# A Three-Helix Face on Cytochrome c: Reading an Interface Through Its Mutations

The target is cytochrome c from a Gemmatimonadota bacterium.

Target sequence: MVGIPFLGGCMMARRIAPWVATVGLIVFASCGQGQPPAGRDPRTGIMLPVDARDGVMAEMRTMLGSVNALLIAQAKRDTAAMRQAALASGTAAAADPALEQLLPEAWLKLAMSTHGQFDELAQAVSRPGGRDSVTVRLAALTGNCVACHATYRLEVRQ

Starting minibinder: DDFEEFERYAEDYDEDDPGMPLFRAFRALQRNLRELLDILEEEVGEDDREFIAELKEEFQENIRAMLELLKEQ

Here is the predicted structure of the unmutated complex.
């Protein structure tokens, strides 16, 4: 029976270092019921009624759709479409006031900042040369998305 | 994997190239989007998973298009 030797790889340096799957310790053991908090998950859990959680997720779907539509419109150099995609997630699209009582103040600040960045992007693409700033602005904007999701997790309360 | 190929090309990109600031922004954007989508896939319900999967495919296509442009230099 042949053992399995560990061979030193001759693979050349042209390979990207192994993508380290940082397995987020986001462990959801079951759908729909209060999961005991993960003992080592450092994120702040937010307990929401199902309707509120669904509303937050719908808003996030809209923001991701705006990012995607902006990239498509940028490839087509379609300024009107860029503006429309950004305004779809701007501050006028934000805010169910009932959610302000259910969400941490720091979350709300990040959300308002993110919606404001969509408004700034819509204004920027209308200026001469402003289309060149879309990627930089989206990089900053999506940094807020990552920061919020690295800080908070949503859970359903019945 | 287009993300891995892009990162290999990024390591060799000329730091003095006039396009370097835009290239850095695109790299940061795609990293942020990939991380965000991975997080959301773990948190969303079944109805939202199809939407997230469609976005992942579209973002990979954008990365491929950028990589092709960089190779034309």
């Amino acid at each position: 029976m042949v053992g399995i030797p560990f061979l030193g790889g001759c693979m050349m340096a042209r390979r990207i270092a192994p993508w380290v799957a940082t397995v987020g310790l986001i462990v959801f053991a079951s759908c729909g019921q209060g999961q005991p908090p993960a003992g080592r998950d450092p994120r702040t859990g937010i307990m929401l009624p199902v309707d509120a959680r669904d509303g937050v997720m719908a808003e996030m779907r809209t923001m991701l759709g705006s990012v995607n539509a902006l990239l498509i419109a940028q490839a087509k150099r379609d300024t009107a479409a860029m503006r429309q995609a950004a305004l779809a997630s701007g501050t006028a699209a934000a805010a169910d006031p009932a959610l302000e009582q259910l969400l941490p103040e720091a979350w709300l600040k990040l959300a308002m900042s993110t919606h404001g960045q969509f408004d700034e992007l819509a204004q920027a693409v209308s200026r001469p040369g402003g289309r060149d700033s879309v990627t930089v602005r989206l990089a900053a904007l999506t940094g807020n998305c990552v920061a919020c999701h690295a800080t908070y997790r949503l859970e359903v309360r019945q | 994997d287009d993300f891995e190929e892009f990162e290999r090309y990024a390591e060799d990109y000329d730091e003095d190239d006039p396009g370097m600031p835009l290239f850095r922004a695109f790299r940061a954007l795609q990293r942020n989007l990939r991380e965000l989508l991975d997080i959301l896939e773990e948190e969303v319900g079944e109805d939202d998973r199809e939407f997230i999967a469609e976005l992942k495919e579209e973002f990979q296509e954008n990365i491929r298009a950028m990589l092709e442009l960089l190779k034309e230099q």

Every structure and every binding outcome described here was computed, not measured at the bench.

## The far end of helix 2

The first variant is E42I. E42 sits near the end of the binder's helix 2 and has no lasting contact with the target. The mutation trades a negative charge for a greasy, branched side chain.

Adding E42I to the binder should make binding no different, according to the prediction. I42 finds no lasting contact either, although the binder shifts its placement on the target. A side chain that does not reach the target probably has little direct say in binding. The working design keeps E42.

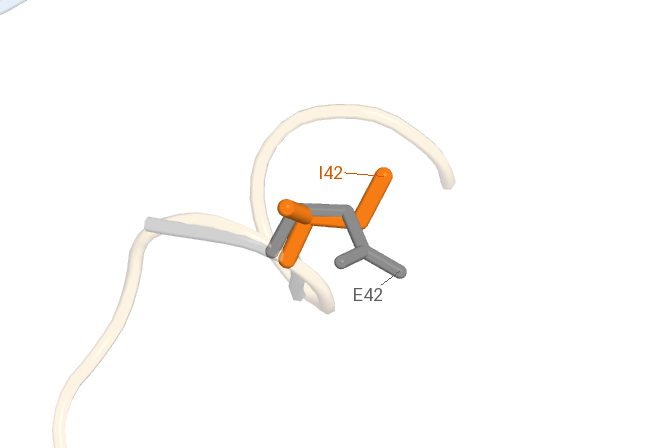
E42I in close-up, old side chain gray and new one orange; no target residue (blue elsewhere) is close enough to be drawn. These views use one predicted model apiece and draw its polar contacts as dashes; some don't hold up in repeat predictions, and the text doesn't count them.

## The middle of helix 2

The next variant combines A25H + L36T + E42A. In the working design, A25 lies against the target's T135 and V136, and L36 covers C145 and H149. E42 touches nothing lasting. The mutations bring a larger, polar ring to position 25, a shorter, polar side chain to position 36 and a small, neutral one to position 42.

Upon A25H + L36T + E42A, the complex with the target is predicted to form less readily. The model gives no dependable placement for this variant, so its new contacts cannot be read. Threonine offers less greasy surface than leucine to C145 and H149, which may contribute, but three mutations came together and none can be singled out. The working design is unchanged.

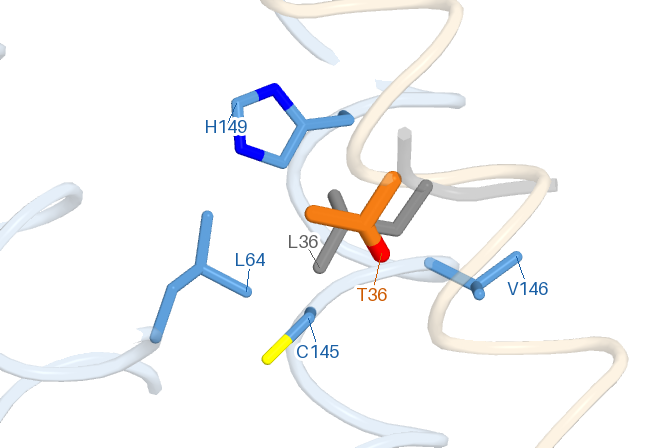
L36T in close-up, with the target's L64, C145, V146 and H149.

L40H is a single mutation one turn further along. L40 only grazes the target's L64 and H149. Histidine keeps some bulk but is more polar.

Binding-wise, the L40H variant is predicted to be impaired. Again the modelled complex is too uncertain for H40's contacts to be trusted. A likely reason is that a polar ring suits the greasy L64 less well than leucine does. L40 stays.

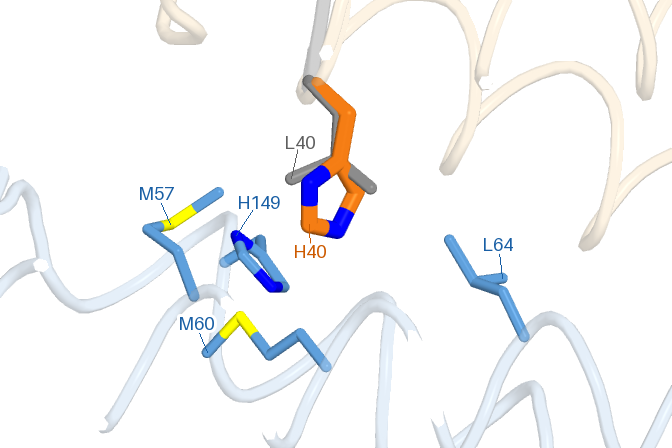
L40H, laid onto the earlier design's pose, near the target's M57, M60, L64 and H149.

The following variant is E4Q + L29M + R34L. L29 is the one with a clear role: it nestles against the target's L138, A139 and T142. E4, on helix 1, and R34, on helix 2, have no lasting contact. The set removes two charges and replaces leucine with the longer, more flexible methionine.

If you make E4Q + L29M + R34L in this binder, binding to the target is predicted to go down. No reliable placement emerges, and the contacts do not explain the result: methionine is still greasy, and the other two positions were idle at the interface. The working design carries on without these mutations.

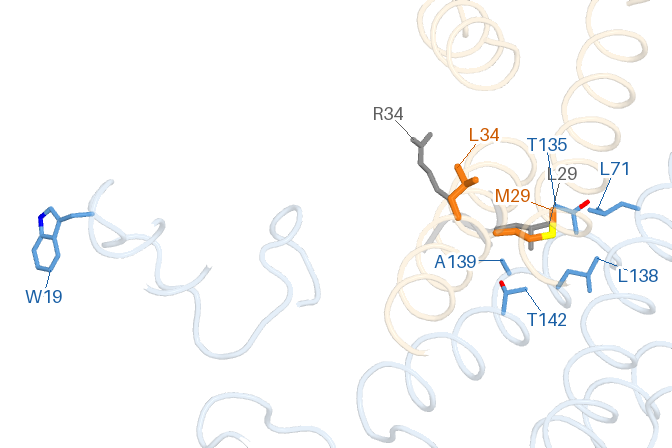
L29M and R34L in close-up, with the target's W19, L71, T135, L138, A139 and T142.

## The arginine edge

E43K + F51M moves to the edge where the target shows its arginines. E43, at the end of helix 2, forms a salt bridge with the target's R43. F51, on helix 3, lies against the target's R61. The variant reverses the charge at position 43 and replaces an aromatic ring with a flexible chain at position 51.

It seems that the E43K + F51M variant binds the target less strongly than the working design, as far as the prediction goes. Where the new side chains settle is unclear. Lysine and R43 are both positively charged, so a favorable pairing has probably become a repulsion. F51M may also matter, and the pair cannot be separated. E43 and F51 are retained.

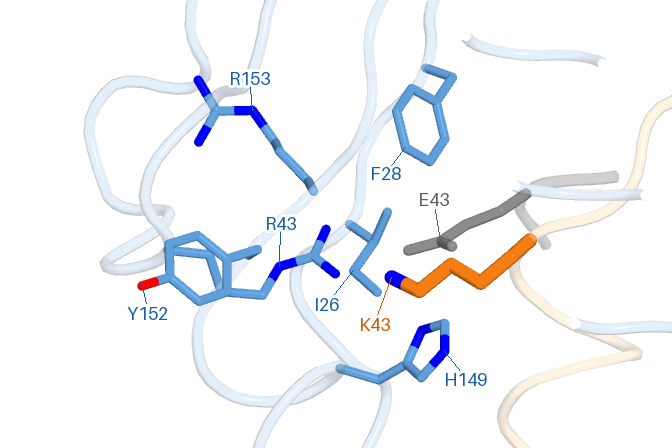
E43K, laid onto the earlier design's pose, near the target's I26, F28, R43, H149, Y152 and R153.

Position 43 changes again in R8S + E43Y. R8, on helix 1, has no lasting contact with the target, while E43 still holds its salt bridge with R43. Tyrosine brings an aromatic ring and a hydroxyl group, but no negative charge.

Adding R8S + E43Y to the binder should make binding weaker, by the same kind of prediction. The new contacts cannot be read with confidence. The simplest inference is that a neutral tyrosine cannot replace the salt bridge, though R8S came with it. The working design still has glutamate at 43.

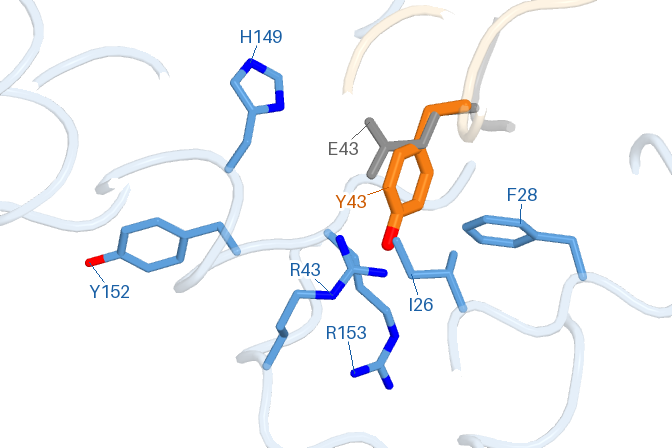
E43Y, laid onto the earlier design's pose, near the target's I26, F28, R43, H149, Y152 and R153.

## The greasy seam of helix 2

L29W + L37K returns to the middle of the helix. L29 fills the space beside the target's L138, A139 and T142; L37 just brushes L64. The first mutation puts in the largest natural side chain, the second a positive charge.

Upon L29W + L37K, the complex with the target is predicted to form far less readily. The model settles on no clear arrangement. Tryptophan may be too bulky for the space leucine occupies, but L37K could equally be responsible. Both leucines remain.

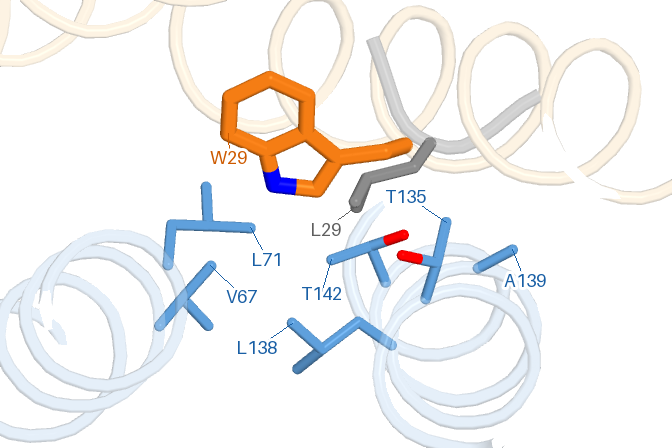
L29W, laid onto the earlier design's pose, near the target's V67, L71, T135, L138, A139 and T142.

A25V + L36P + E58K spans both long helices. A25 meets the target's T135 and V136, L36 covers C145 and H149, and E58, on helix 3, hydrogen-bonds to N68. Valine is slightly larger than alanine, proline is rigid, and lysine reverses the charge at 58.

Binding-wise, the A25V + L36P + E58K variant is predicted to be badly impaired. Its contacts are too uncertain to list. Proline fits poorly inside a helix, so L36P may well disturb the surface around it, yet the other two mutations cannot be cleared. Nothing is carried forward.

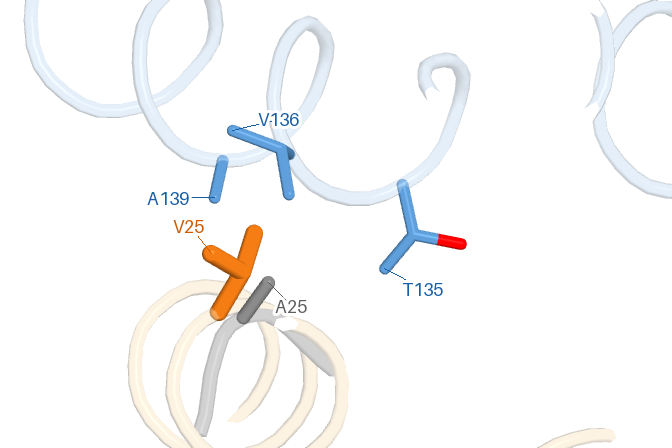
A25V, laid onto the earlier design's pose, near the target's T135, V136 and A139.

## The aromatic face of helix 3

V44A + F51R + F59L trims or replaces three greasy side chains. V44, in the loop between the helices, grazes the target's M57. F51 lies against R61, and F59 against N68 and L71. Alanine and leucine are smaller than what they replace; arginine is long and positively charged.

If you make V44A + F51R + F59L in this binder, binding to the target is predicted to go down. The variant's placement is not dependable. One plausible cause is R51, which would bring a positive charge towards the target's own R61, but the mutations were not tested apart. The working design keeps V44, F51 and F59.

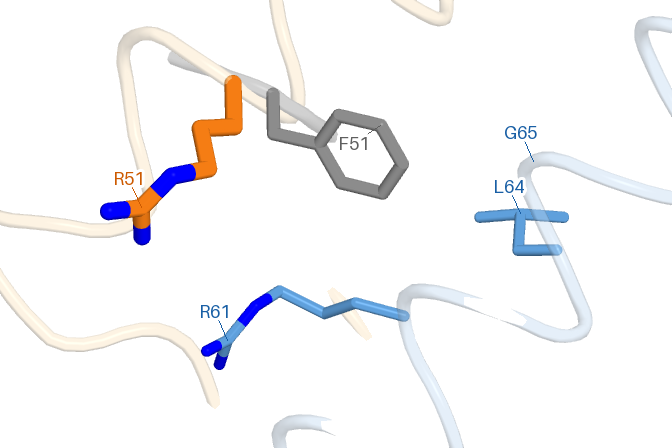
F51R in close-up, with the target's R61, L64 and G65.

## Both ends of helix 2

L22E + E43D touches the two ends of the helix at once. L22 lies against the target's T135, and E43 holds the salt bridge with R43. Glutamate at 22 swaps grease for a negative charge; aspartate at 43 keeps the charge on a shorter side chain.

It seems that the L22E + E43D variant binds the target more strongly than the working design, in the model's estimate. The binder shifts on the target. E22 now only skims T135, while D43 preserves the salt bridge with R43. Keeping a negative charge opposite R43 fits the result, though the contacts do not show which mutation brings the gain. Both are carried forward.

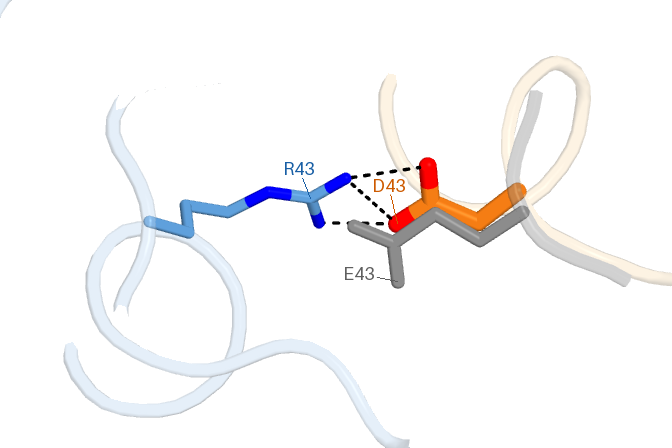
E43D beside the target's R43, with the old binder laid onto the new pose.

## The outer end of helix 3

M66Y is a single mutation near the end of helix 3. M66 has no lasting contact with the target. Tyrosine is larger and aromatic, with a hydroxyl group.

Adding M66Y to the binder should make binding tighter, the prediction suggests. Y66 itself still makes no lasting contact. The binder shifts, and the differences appear elsewhere: E22 now hydrogen-bonds to the target's T135 and rests against it, while E58 gives up its hydrogen bond to N68. The contacts do not show how Y66 causes this. The working design now includes Y66.

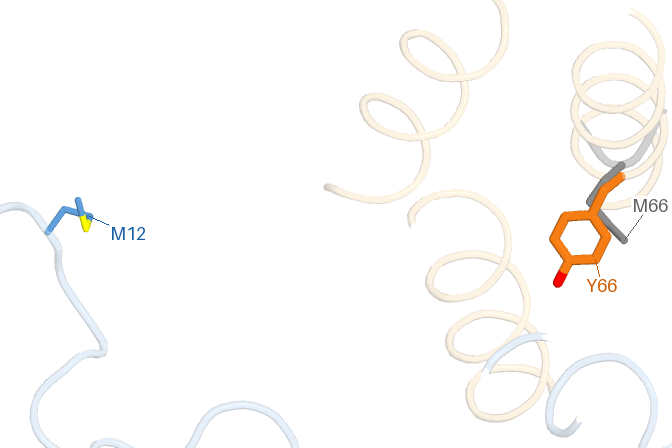
M66Y in close-up, with the target's M12.

## The center and the arginine edge together

N32Y + L40K + F51Y alters three positions in contact. N32, in mid-helix 2, hydrogen-bonds to the backbone of the target's A139 and to T142, and also lies against T142 and V146. L40 rests on H149. F51 covers R61 and L64. The variant brings a bulky ring to 32, a positive charge to 40 and an added hydroxyl to 51.

Upon N32Y + L40K + F51Y, the complex with the target is predicted to form far less readily. No firm placement is available. Tyrosine is much larger than asparagine and may be unable to keep N32's hydrogen bonds, but the blame cannot be divided among the three. The working design stands.

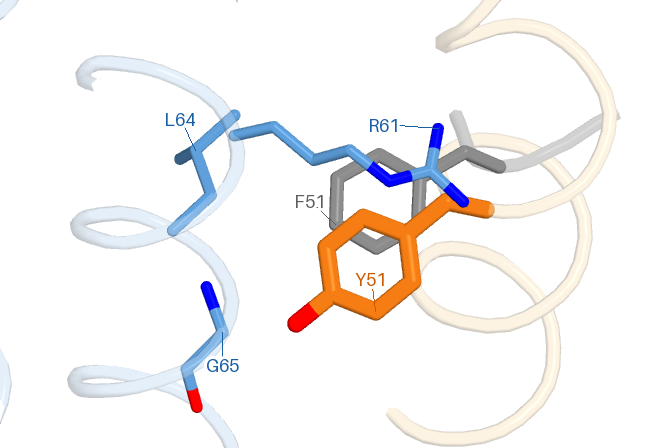
F51Y, laid onto the earlier design's pose, near the target's R61, L64 and G65.

## The loop and its flanks

I39F + G45Q + D48E surrounds the turn between helices 2 and 3. I39 lies against the target's H149. G45, in the loop, touches nothing lasting. D48, at the start of helix 3, forms a salt bridge with R61. The mutations offer an aromatic ring, a polar side chain where there was none, and a longer acid.

Binding-wise, the I39F + G45Q + D48E variant is predicted to be improved. The binder shifts once more. F39 covers H149 and A150, and Q45 hydrogen-bonds to R53 and lies against it. E48 forms salt bridges with both R53 and R61 and rests on M57, although it also comes near the like-charged D54. The longer acid probably helps by serving two arginines, but the gain belongs to the set. All three mutations join the working design.

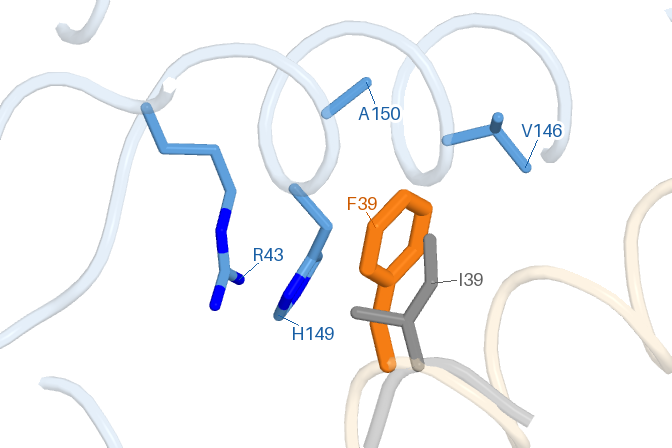
I39F in close-up, with the target's R43, V146, H149 and A150.

## Position 36 and its neighbors

L36T now appears alone. L36 covers the target's C145 and H149, and the mutation makes it smaller and more polar.

If you make L36T in this binder, binding to the target is predicted to go down. T36 keeps C145 but loses H149. Elsewhere, F26 loses T135, E35 loses V146 and Q45 loses its hydrogen bond to R53. In return, L33 reaches T142, F59 reaches L64, and the backbone of D43 hydrogen-bonds to R53. The smaller side chain probably leaves H149 less well covered. L36 stays.

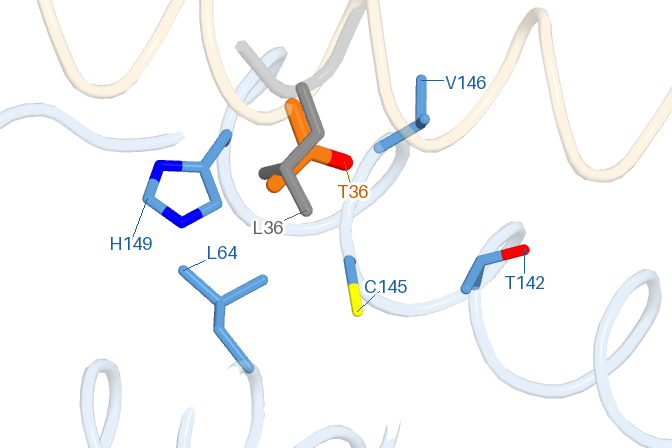
L36T in close-up, with the target's L64, T142, C145, V146 and H149.

F26G + L33K affects two more positions on the same helix. F26 lies against the target's T135; L33 lightly touches V67, L71 and T142. Glycine removes the ring altogether, and lysine adds a positive charge.

It seems that the F26G + L33K variant binds the target far less strongly than the working design, by prediction. G26 merely skims T135, and K33 rests on L71. E22 loses its hydrogen bond to T135, D43 its salt bridge with R43, and L40 its hold on H149. L36 and F39 gain V146, and L40 gains L64. A charged lysine probably suits the greasy V67 and L71 poorly, but the share due to F26G is unknown. Neither mutation is kept.

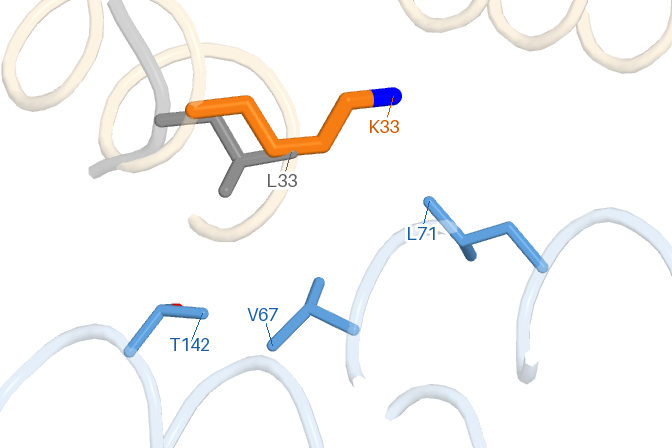
L33K in close-up, with the target's V67, L71 and T142.

A25H + L36T + L55Q adds a helix 3 position. A25 meets the target's T135 and V136, L36 covers C145 and H149, and L55 lies against L64 and N68. All three replacements are polar.

Adding A25H + L36T + L55Q to the binder should make binding weaker, on the computed evidence. H25 keeps both of its predecessor's contacts, T36 keeps only C145, and Q55 just grazes L64 and G65. F26 loses T135 and Q45 its hydrogen bond to R53, while L33 gains T142, F59 gains L64, and N62 hydrogen-bonds to N68. Glutamine is a poorer partner than leucine for the greasy L64, a likely but unisolated factor. The working design is untouched.

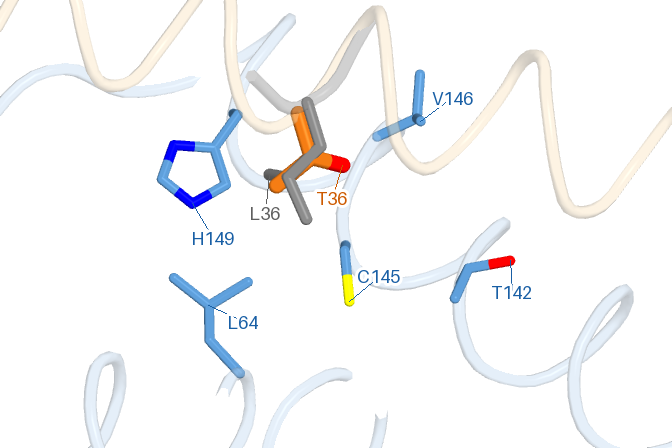
L36T, seen within A25H + L36T + L55Q, with the target's L64, T142, C145, V146 and H149.

A25H + L55Q repeats two of those mutations with L36 left in place. The starting contacts are the same: A25 on T135 and V136, L55 on L64 and N68.

Upon A25H + L55Q, the complex with the target is predicted to form far less readily. Yet H25 retains T135 and V136, and Q55 rests on L64 and hydrogen-bonds to N68. L33 gains T142, F59 gains L64, and N62 hydrogen-bonds to N68; Q45 loses its hydrogen bond to R53, and E58 its contact with N68. The contacts do not explain so large a drop, nor why it exceeds that of the variant that also had L36T. A25 and L55 remain.

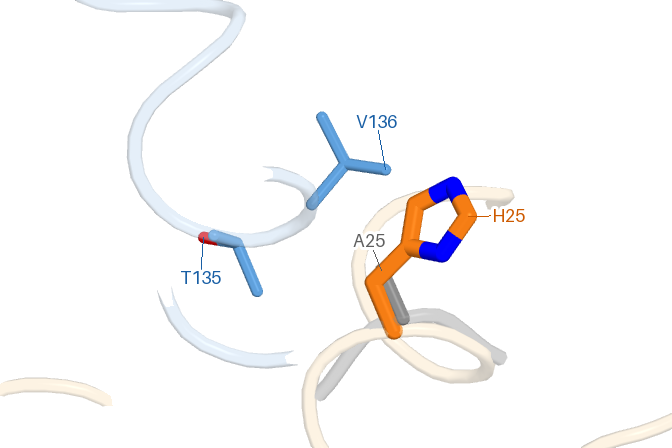
A25H in close-up, with the target's T135 and V136.

## Between H149 and the arginines

L40M + F51I replaces greasy side chains with other greasy ones. L40 rests on the target's H149, and F51 covers R61 and L64. Methionine is longer and more flexible than leucine; isoleucine is smaller than phenylalanine and has no ring.

Binding-wise, the L40M + F51I variant is predicted to be impaired. The binder shifts, M40 turns to M60 and L64 instead of H149, and I51 keeps only R61. I52 gains R61 and the backbone of D43 hydrogen-bonds to R53, but Q45 loses its hydrogen bond to R53 and L55 loses N68. The smaller I51 probably covers less of the target than the ring did, though L40M may share the effect. The working design keeps L40 and F51.

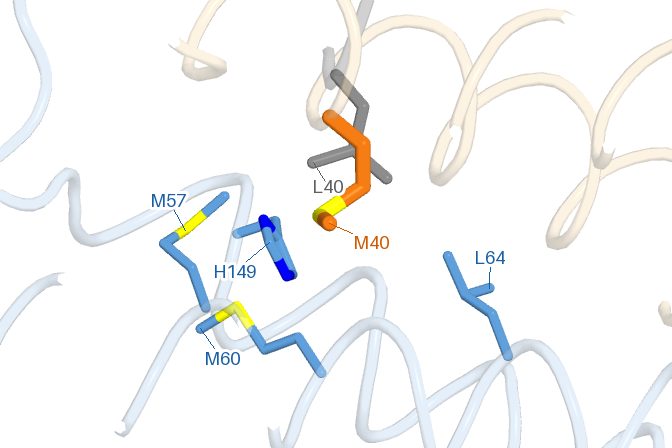
L40M near the target's M57, M60, L64 and H149, with the old binder laid onto the new pose.

F26Q + L36F + D43Y spans helix 2. F26 lies on the target's T135, L36 on C145 and H149, and D43 forms the salt bridge with R43. The variant makes 26 polar, 36 larger and aromatic, and 43 neutral and aromatic.

If you make F26Q + L36F + D43Y in this binder, binding to the target is predicted to go down sharply. Q26 still meets T135. F36 reaches M60, L64 and C145 but leaves H149. Y43 rests on R153 and L154, its side chain hydrogen-bonds to the backbone of L154, and its own backbone hydrogen-bonds to R53. L33 gains V67 and F59 gains L64; F39 loses A150, L40 loses H149, and Q45 loses its hydrogen bond to R53. Losing the charge pair with R43 is a probable cost, one the new contacts do not appear to repay, but the three mutations remain entangled. None is adopted.

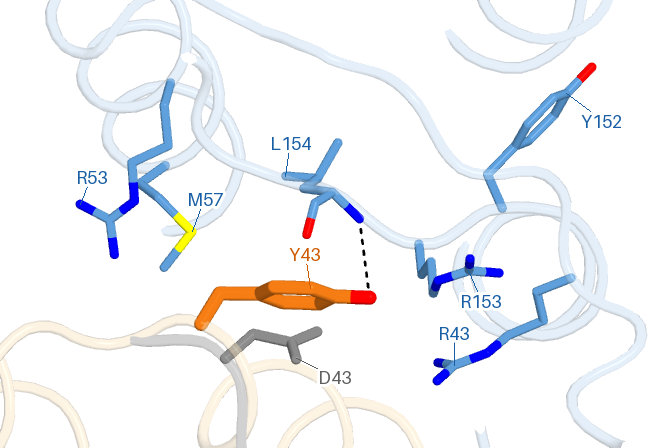
D43Y near the target's R43, R53, M57, Y152, R153 and L154, with the old binder laid onto the new pose.

## The best design

The overall best is the working design with L22E + I39F + E43D + G45Q + D48E + M66Y, predicted to bind far better than the starting binder: DDFEEFERYAEDYDEDDPGMPEFRAFRALQRNLRELLDFLEEDVQEDEREFIAELKEEFQENIRAYLELLKEQ

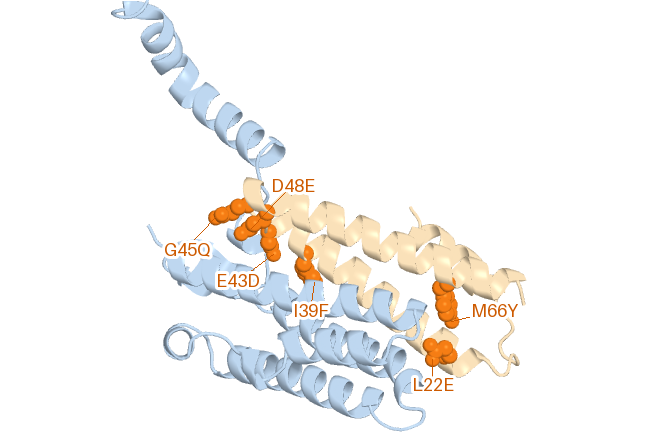
The whole complex, target pale blue and binder pale orange, with the side chains that differ from the start shown as orange spheres.

## What this target wants from a binder

The predictions favor a greasy seam along helix 2, bordered by well-placed polar and charged groups. L29 against L138, A139 and T142, and L36 against C145 and H149, are best left as leucine. L36T is predicted to weaken binding even alone; the changes at 29 fell only in company. Leucine is also favored at 40, where histidine alone did worse. F39 extends the cover over H149 and A150. N32, with its hydrogen bonds to A139's backbone and T142, is worth keeping, although its one replacement came with others.

The arginines call for acids. At position 43, glutamate and aspartate both pair with R43, while every variant with lysine or tyrosine there is predicted to be weaker. E48 can serve R53 and R61, and Q45 adds a polar contact to R53. On helix 3, the predictions favor phenylalanine at 51 and 59 and leucine at 55, beside R61, L64, N68 and L71. These preferences are less certain, because no replacement there was tried alone.

What to avoid, then, is positive charge facing R43 or R61, polar or shortened side chains where leucine covers the target, and proline within helix 2. A new hydrogen bond is no guarantee of a gain, as A25H + L55Q shows. Nor is direct contact the whole story: M66Y is predicted to help without touching the target, for reasons the contacts leave open.